Scientist: The target is a bacterial nucleotidyltransferase domain-containing protein, possibly just one domain of it, and the binder is a nanobody.

Target sequence: MPEIVEKIKTDLKKSLDKIYADKLKRLILFGSYARGDARSDSDMDFLVVLDIKDSELNVYDEISRMNDDVYDLVLEHEVTISVVPISEEKYQYSIMPFIVNARNEGIAA

Starting nanobody: QVQLQQSGGGLVQAGGSLRLSCAASGRTSRIRVMGWFRQAPGKEREFVGGIIFIIDTPTYADSVRGRFTISRDDAKATVYLQMNSLKPEDTAVYYCATFRSILGFGKEDSYDIWGQGTQVTVSS

Computed backbone of the complex, before any changes:
């Protein structure tokens, strides 16, 4: 679904730019949609890379901050969207498999 | 479908410890988050802490940070809440809950699968 994926990438980027402004460093599509093997019940997974110190980044708080805007996109496009906030430091240097995969296979929005 | 079975809990003196368990059964491979909530008498249910499995680093409410620890045993499909340095204000019914999306993590009304609840009572 290339057209819907591009639309969602654009709309999500817009929404997150309003929330985070210059703290939004990257928005990266990863997982099955980035690989091209998504099924109808697959989540569209996005890595939200923030200019927030890793020690100060609370995943619960950041997901809560994004929730309403992301839910609006889920309803509009009828695709399940998930957002995973991480620090710039963790994105650049972590060896966690999903982050390594996002660096290698991810599609910037 | 997924079912959650809780165990643990009970009565403990202030300063003591308890460990709660939340065992998942059914289609557990589709679970992406697990949350712990609690409800004291006459109060609204509140988020205690939770884990997004892909991140594998738990998040905690400020009121329990440093005292409570979440851990997993993937082989048993079980998540634990280790509660140390318990205080009377920790007295509540504790619930584990899950759903199939990361979106809504920590928001009570986003969770659609709940354990049965476990009473924790901390006496002074």
């Amino acid at each position: 679904m290339p057209e819907i994926v591009e639309k969602i990438k654009t709309d999500l980027k817009k929404s997150l730019d309003k929330i985070y402004a210059d703290k939004l460093k990257r928005l990266i599509l990863f997982g099955s949609y980035a690989r091209g093997d998504a099924r109808s019940d697959s989540d569209m997974d996005f890595l939200v890379v923030l200019d927030i110190k890793d020690s100060e980044l609370n995943v619960y708080d950041e997901i809560s901050r994004m929730n309403d805007d992301v839910y609006d996109l889920v309803l509009e496009h009828e695709v399940t969207i998930s957002v995973v906030p991480i620090s710039e430091e963790k994105y650049q240097y972590s060896i966690m498999p999903f982050i390594v995969n996002a660096r290698n296979e991810g599609i910037a929005a | 479908q997924v079912q959650l079975q809780q165990s643990g809990g009970g009565l403990v003196q202030a300063g003591g410890s308890l460990r709660l368990s939340c065992a998942a059964s059914g289609r557990t491979s589709r679970i992406r988050v697990m949350g712990w909530f609690r409800q004291a008498p006459g109060k609204e249910r509140e988020f205690v802490g939770g884990i997004i499995f892909i991140i594998d680093t738990p998040t905690y409410a400020d009121s329990v940070r440093g005292r409570f620890t979440i851990s997993r045993d993937d082989a048993k499909a079980t998540v634990y809440l280790q509660m140390n340095s318990l205080k009377p204000e920790d007295t509540a019914v504790y619930y584990c809950a899950t759903f199939r999306s990361i979106l809504g993590f920590g928001k009570e009304d986003s969770y659609d699968i709940w354990g049965q609840g476990t009473q924790v009572t901390v006496s002074s």

What does the site look like?

Colleague: Numbering each chain sequentially, the target offers a helical face from Val59 to Tyr71, a strand around Ser82, hydrophobic Phe30 and Phe98, and acidic Asp41, Asp43 and Asp45. All structures and outcomes here are computed, not measured in experiments.

Scientist: With the starting nanobody as the template, what do Arg32Val in CDR1 and Leu103Asn in CDR3 do?

Colleague: They are predicted to destabilize the complex severely. Arg32 forms salt bridges with the target's Asp43 and Asp45, while Leu103 rests against its Asn67, Val70 and Tyr71. The variant has no reliable pose, and losing either the charge or the hydrophobic packing could be responsible.

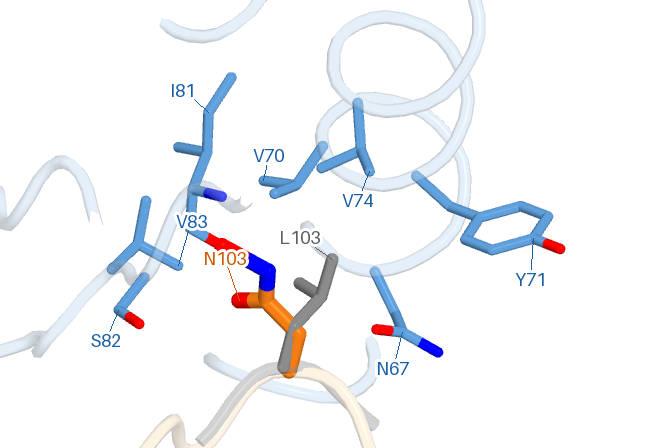
Leu103Asn near the target's Asn67, Val70 and Tyr71, with old side chains gray, new ones orange and target residues blue. These views use one predicted model apiece and draw its polar contacts as dashes; some don't hold up in repeat predictions, and the text doesn't count them.

Scientist: And Ile102Val with Leu103Val, both in CDR3?

Colleague: Computed binding goes down. Val102 keeps the contact with the target's Ser82 and adds Val83, but the shorter Val103 no longer reaches Tyr71. The binder's Phe105 also loses the target's Ile63, so thinner packing on the helix may be the cost.

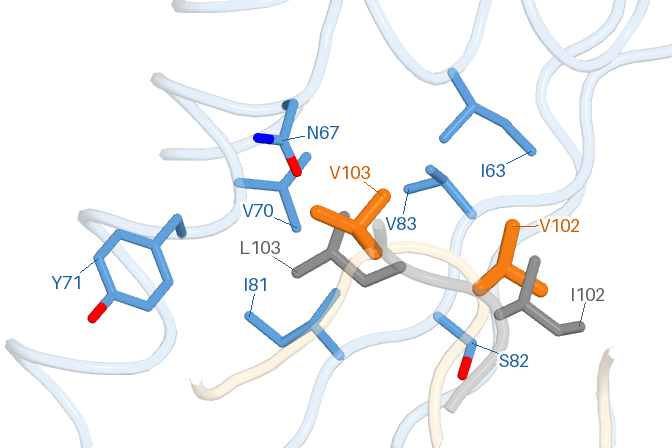
Leu103Val and Ile102Val beside the target's Tyr71, Ser82 and Val83.

Scientist: What about Ile55Val in CDR2, with Ile102Tyr and Ser110Ala in CDR3?

Colleague: These are predicted to diminish binding sharply, leaving no dependable pose. In the template, Ile55 meets the target's Val59 and Val84, Ile102 meets Ser82, and Ser110 has no lasting contact. Tyrosine may crowd the strand, or valine may underfill the hydrophobic patch.

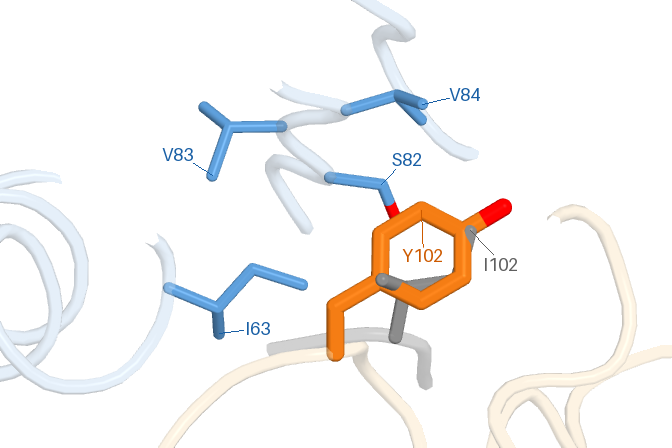
Ile102Tyr near the target's Ser82, Val83 and Val84.

Scientist: Suppose Arg32Leu comes with Ser101Gly and Phe105Met in CDR3?

Colleague: Computed binding falls, and the pose shifts. Leu32 cannot make arginine's salt bridges, and Gly101 grazes the target's helix where serine grazed its strand. Met105 lies on the target's Val74 and Glu78, having left Tyr60 and Ile63. The lost contacts may have held the original orientation.

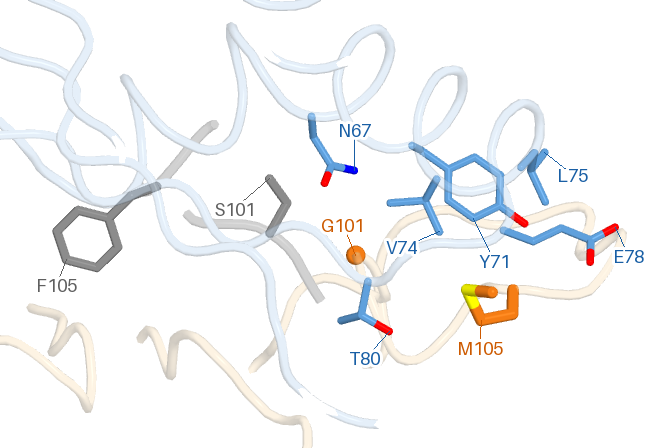
Phe105Met and Ser101Gly near the target's Tyr71, Val74 and Glu78, with the old binder laid onto the new pose.

Scientist: How do Ile54Trp and Thr59Gln in CDR2 fare with Lys107His in CDR3?

Colleague: They are predicted to destabilize the complex greatly. In the template, Ile54 fits against the target's Phe30 and Phe98, Thr59 touches Tyr60, and Lys107 pairs with Asp68. Tryptophan might be too bulky, but without a credible pose the cause stays open.

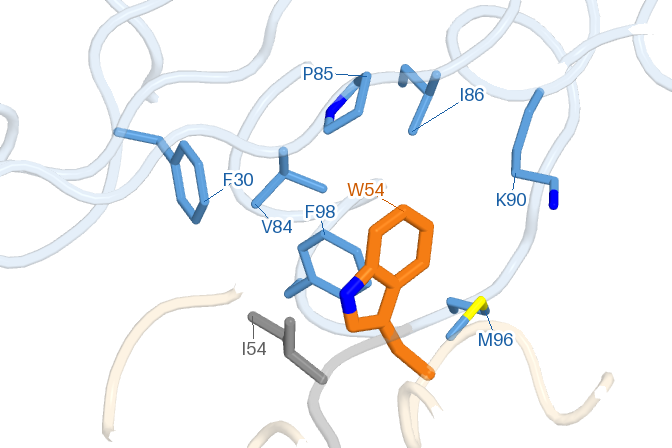
Ile54Trp near the target's Phe30, Met96 and Phe98.

Scientist: What happens with Ile102Gln and Gly106Phe in CDR3?

Colleague: Computed binding goes down. Gln102 hydrogen-bonds to the target's Ser82 and Val83 backbone, and Phe106 leans on Ser64, where glycine only brushed Tyr60. However, the binder's Ile54 loses the target's Phe30 and its Ile55 loses Val84, which may outweigh those gains.

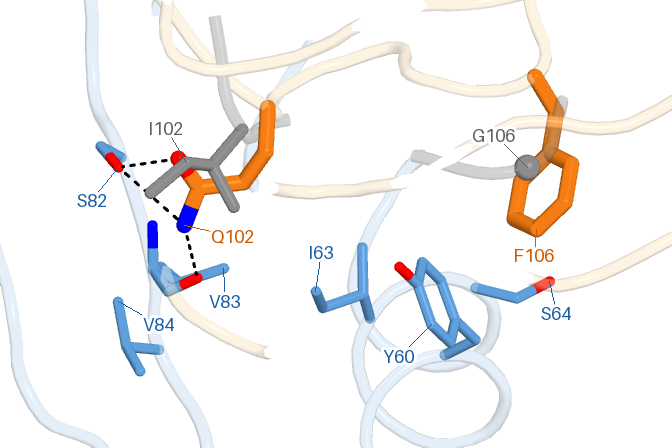
Ile102Gln and Gly106Phe beside the target's Ser64, Ser82 and Val83.

Scientist: And Ile55Thr with Lys107His?

Colleague: The pair is predicted to diminish binding drastically, with no trustworthy pose. Threonine brings a hydroxyl to a position facing the target's Val59 and Val84, while mostly neutral histidine is a poor salt-bridge partner for its Asp68. Either could matter.

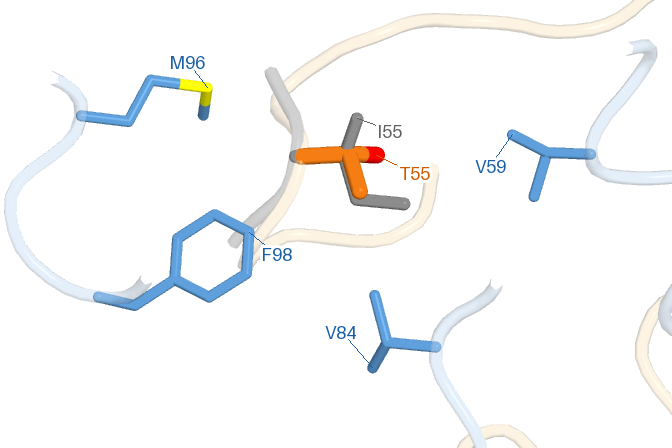
Ile55Thr near the target's Val59, Val84 and Phe98.

Scientist: What of Ile55Leu, with Ile102Val and Gly104Thr in CDR3?

Colleague: The variant is predicted to destabilize the complex. Leu55 keeps the target's Val59 and Val84 and adds Phe98, but Val102 loses Ser82, and Thr104 lacks glycine's backbone hydrogen bond to Asn67. The binder's Leu103 also slips off Asn67 and Tyr71, suggesting that CDR3 sits less snugly.

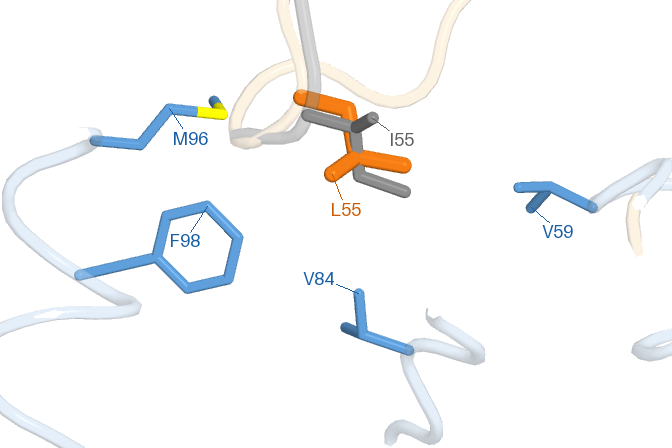
Ile55Leu beside the target's Val59, Val84 and Phe98.

Scientist: How about Ile54Leu, Ile102Thr and Phe105Tyr?

Colleague: Computed binding goes up, and this variant becomes the template. Leu54 retains the target's Phe30 and Phe98, and Tyr105 retains Tyr60 and Ile63. Thr102 still touches Ser82 but adds hydrogen bonds to it and to the Val83 backbone. A small polar residue plausibly suits this strand, though its share isn't isolated. The gain comes despite the binder's Lys107 losing its salt bridge.

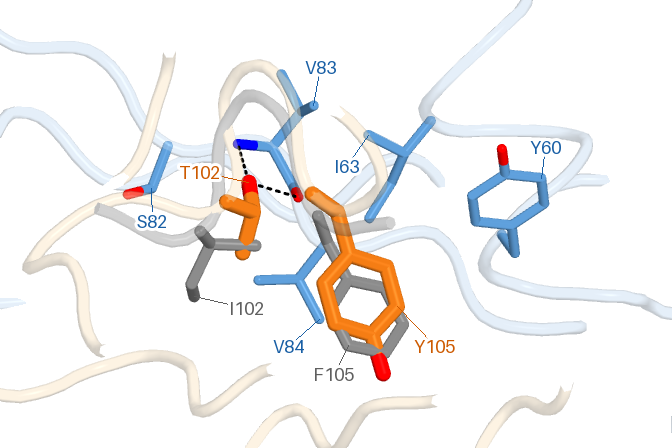
Ile102Thr and Phe105Tyr beside the target's Tyr60, Ile63, Ser82 and Val83.

Scientist: What do Leu54Ala and, in CDR3, Phe99Gln do?

Colleague: They are predicted to boost binding, so both enter the template. Ala54 keeps the target's Phe98 but loses Phe30, and binder position 99 has no steady contact either way. The binder's Arg30 is no longer close to the target's Arg39, perhaps easing repulsion, but the substituted residues' own contacts don't explain the gain.

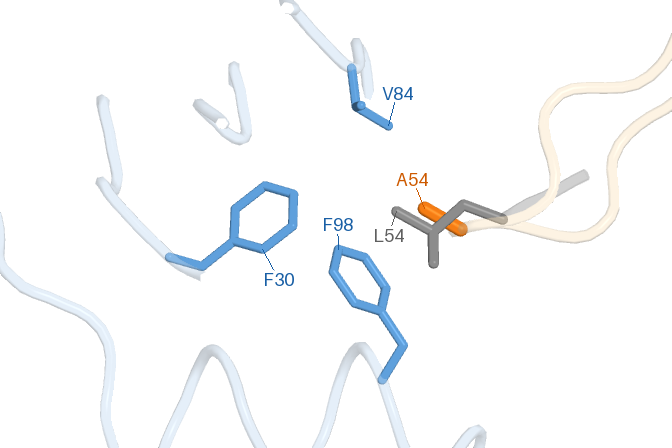
Leu54Ala near the target's Phe30, Val84 and Phe98.

Scientist: And Arg32Tyr, Ser101Thr and Tyr105Gly?

Colleague: Computed binding drops steeply, and no convincing pose emerges. The variant removes both the charge facing the target's Asp43 and Asp45 and the ring covering Tyr60 and Ile63. Threonine's extra methyl might also disturb the hydrogen bond from Ser101 to the target's Ile81 backbone.

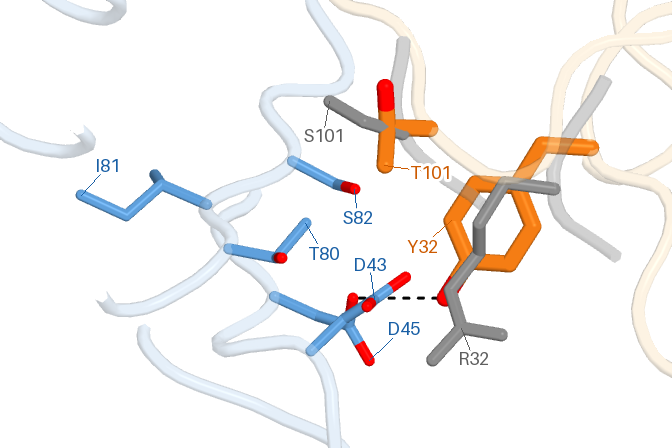
Arg32Tyr and Ser101Thr near the target's Asp43, Asp45 and Ile81.

Scientist: What about Ile55Phe with Leu103Gln?

Colleague: They are predicted to destabilize the complex severely, and the pose is unresolved. Both replace aliphatic side chains on hydrophobic surfaces. Phenylalanine may fit poorly by the target's Val59 and Val84, and glutamine may be too polar for its Val70 and Tyr71.

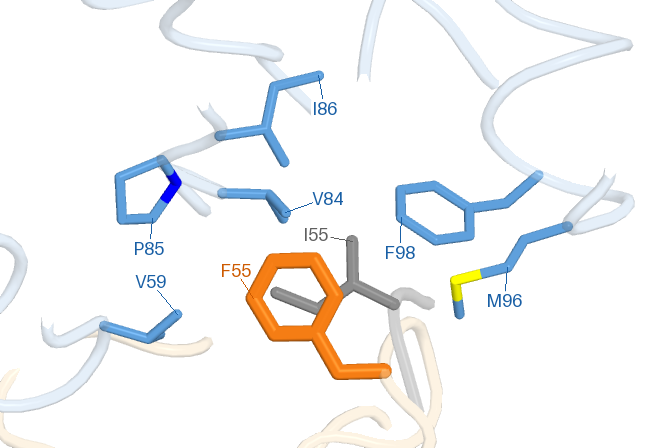
Ile55Phe near the target's Val59, Val84 and Phe98.

Scientist: How does the combination of Arg32His, Leu103Tyr and Tyr105Thr fare?

Colleague: It is predicted to diminish binding greatly, without a reliable pose. Histidine lacks arginine's reach and steady charge for the target's aspartates. Tyrosine adds bulk by its Val70 and Tyr71, while threonine offers less cover for Tyr60 and Ile63. Their effects can't be separated.

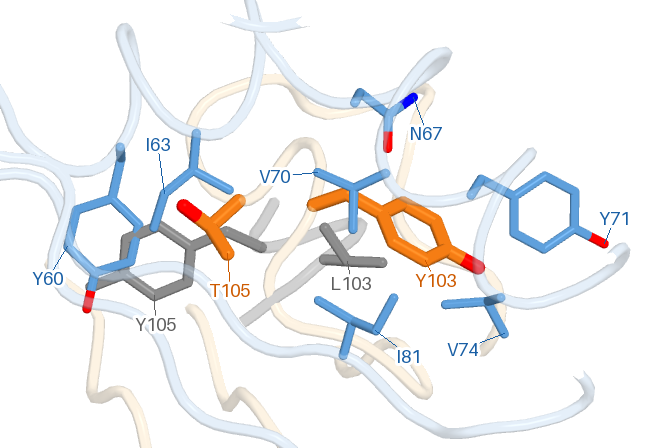
Leu103Tyr and Tyr105Thr near the target's Tyr60, Ile63, Val70 and Tyr71.

Scientist: And Ala54Leu with Gly104Phe?

Colleague: Computed binding goes down. Leu54 regains the target's Phe30, while Phe104 keeps the backbone bond to Asn67 and adds packing there and on Tyr71. The binder's Tyr105 loses the target's Ile63, however. Replacing glycine may strain the loop, but that is only an inference.

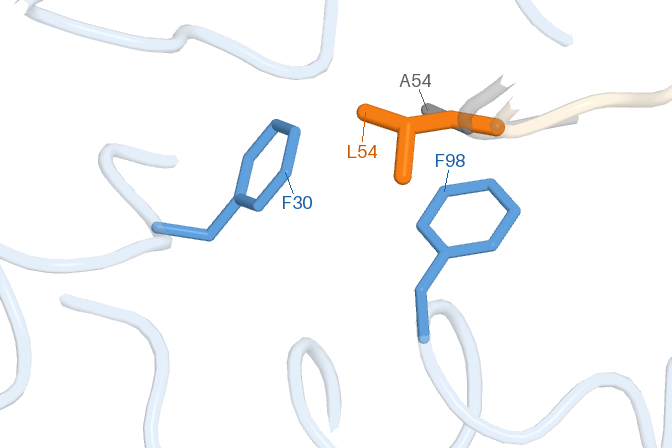
Ala54Leu beside the target's Phe30 and Phe98.

Scientist: What happens with Thr102Ile and Tyr105Ile?

Colleague: They are predicted to destabilize the complex. Ile105 still meets the target's Tyr60 and Ile63. Ile102 keeps a backbone bond to Ser82 and reaches Val84, but loses threonine's bond to the Val83 backbone. The binder's Arg100 also loses its salt bridge to the target's Asp43, so lost polar contacts may explain the decline.

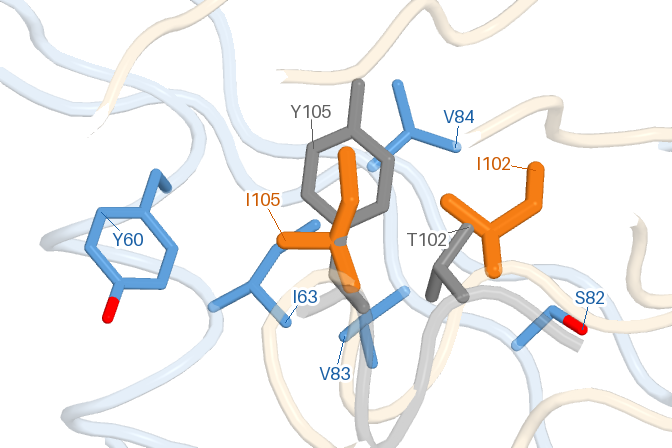
Thr102Ile and Tyr105Ile beside the target's Tyr60, Ile63, Ser82 and Val83.

Scientist: What about Phe53Pro, Ala54Leu and Thr57Ala, all in CDR2?

Colleague: These are predicted to stabilize the complex, and all three join the template. Pro53 skims the target's Met96, where phenylalanine had no stable contact. Leu54 recovers Phe30, and Ala57 settles on Val59, which threonine only brushed. The loop may be better seated, although the binder's Arg32 loses the target's Asp43. Ala54Leu also appears in a losing variant, so its context seems to matter.

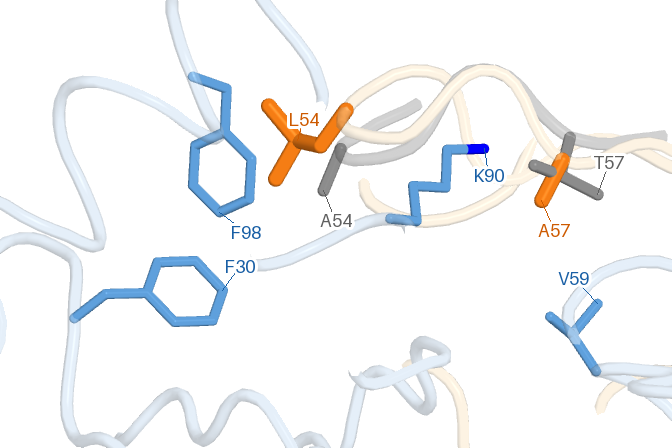
Ala54Leu and Thr57Ala beside the target's Phe30, Val59 and Phe98.

Scientist: And Gly106Asn with Asp109Gly in CDR3?

Colleague: Computed binding goes up, making this the template. Neither new residue holds a target contact, and of the old pair only Gly106 grazed the target's Tyr60. The binder's Ile52 gains packing and a backbone hydrogen bond there, while framework Phe47 loses that contact. Any benefit seems indirect, perhaps through loop shape.

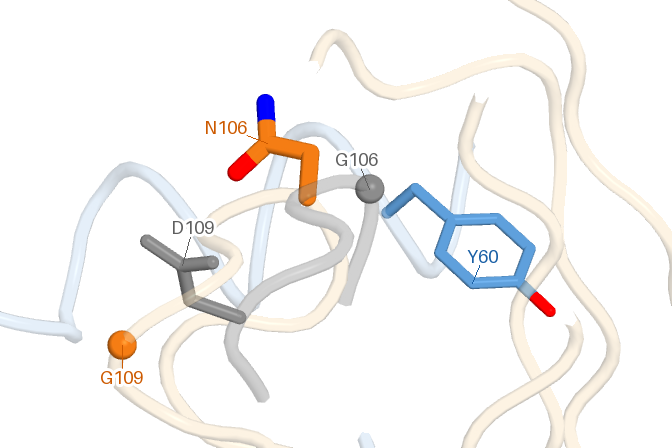
Gly106Asn and Asp109Gly with the target's Tyr60.

Scientist: What do Arg30Tyr in CDR1, Thr102Tyr and Tyr105Val do?

Colleague: They are predicted to diminish binding sharply, with no dependable pose. In the template, Arg30 forms a salt bridge with the target's Asp41, Thr102 bonds to Ser82 and Val83, and Tyr105 covers Tyr60 and Ile63 while hydrogen-bonding to Ser64. The variant probably disrupts all three attachments.

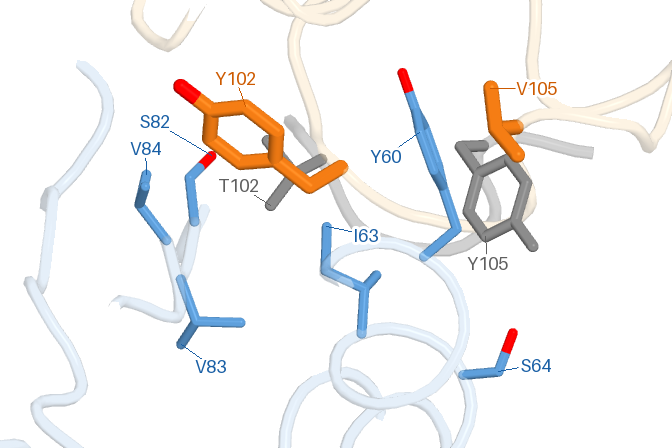
Thr102Tyr and Tyr105Val near the target's Tyr60, Ser64 and Ser82.

Scientist: Which design comes out best overall?

Colleague: The current template, carrying Phe53Pro, Ile54Leu, Thr57Ala, Phe99Gln, Ile102Thr, Phe105Tyr, Gly106Asn and Asp109Gly. Its computed binding is far above the starting nanobody's, and its interface is confidently predicted.

Final sequence: QVQLQQSGGGLVQAGGSLRLSCAASGRTSRIRVMGWFRQAPGKEREFVGGIIPLIDAPTYADSVRGRFTISRDDAKATVYLQMNSLKPEDTAVYYCATQRSTLGYNKEGSYDIWGQGTQVTVSS

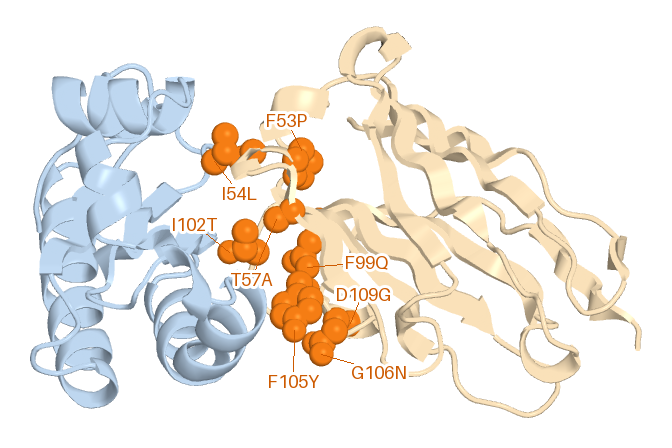
The final complex, with the target pale blue, the binder pale orange and side chains that differ from the start as orange spheres.

Scientist: So what does this target want from a binder?

Colleague: The predictions favor arginines at binder positions 30, 32 and 100, facing the target's Asp41, Asp45 and Asp43 respectively. Along the target's strand, they favor small hydroxyl-bearing residues, with Ser101 bonding to Ile81 and Thr102 to Ser82 and Val83.

Against the helix, they favor the binder's Leu103 on the target's Val70 and Tyr71, Gly104 bonding to Asn67, and Tyr105 on Tyr60, Ile63 and Ser64. In CDR2, aliphatic Leu54 and Ile55 cover the target's Phe30, Phe98 and Val59, though alanine is tolerated at 54. The binder's Ile52, Ala57 and Thr59 gather around the target's Tyr60.

The predictions disfavor removing Arg32's charge, replacing Ile55, Leu103 or Gly104, losing the ring at 105, and putting large aromatics at 54 or 102. Because the substitutions always come in combinations, each preference remains an inference.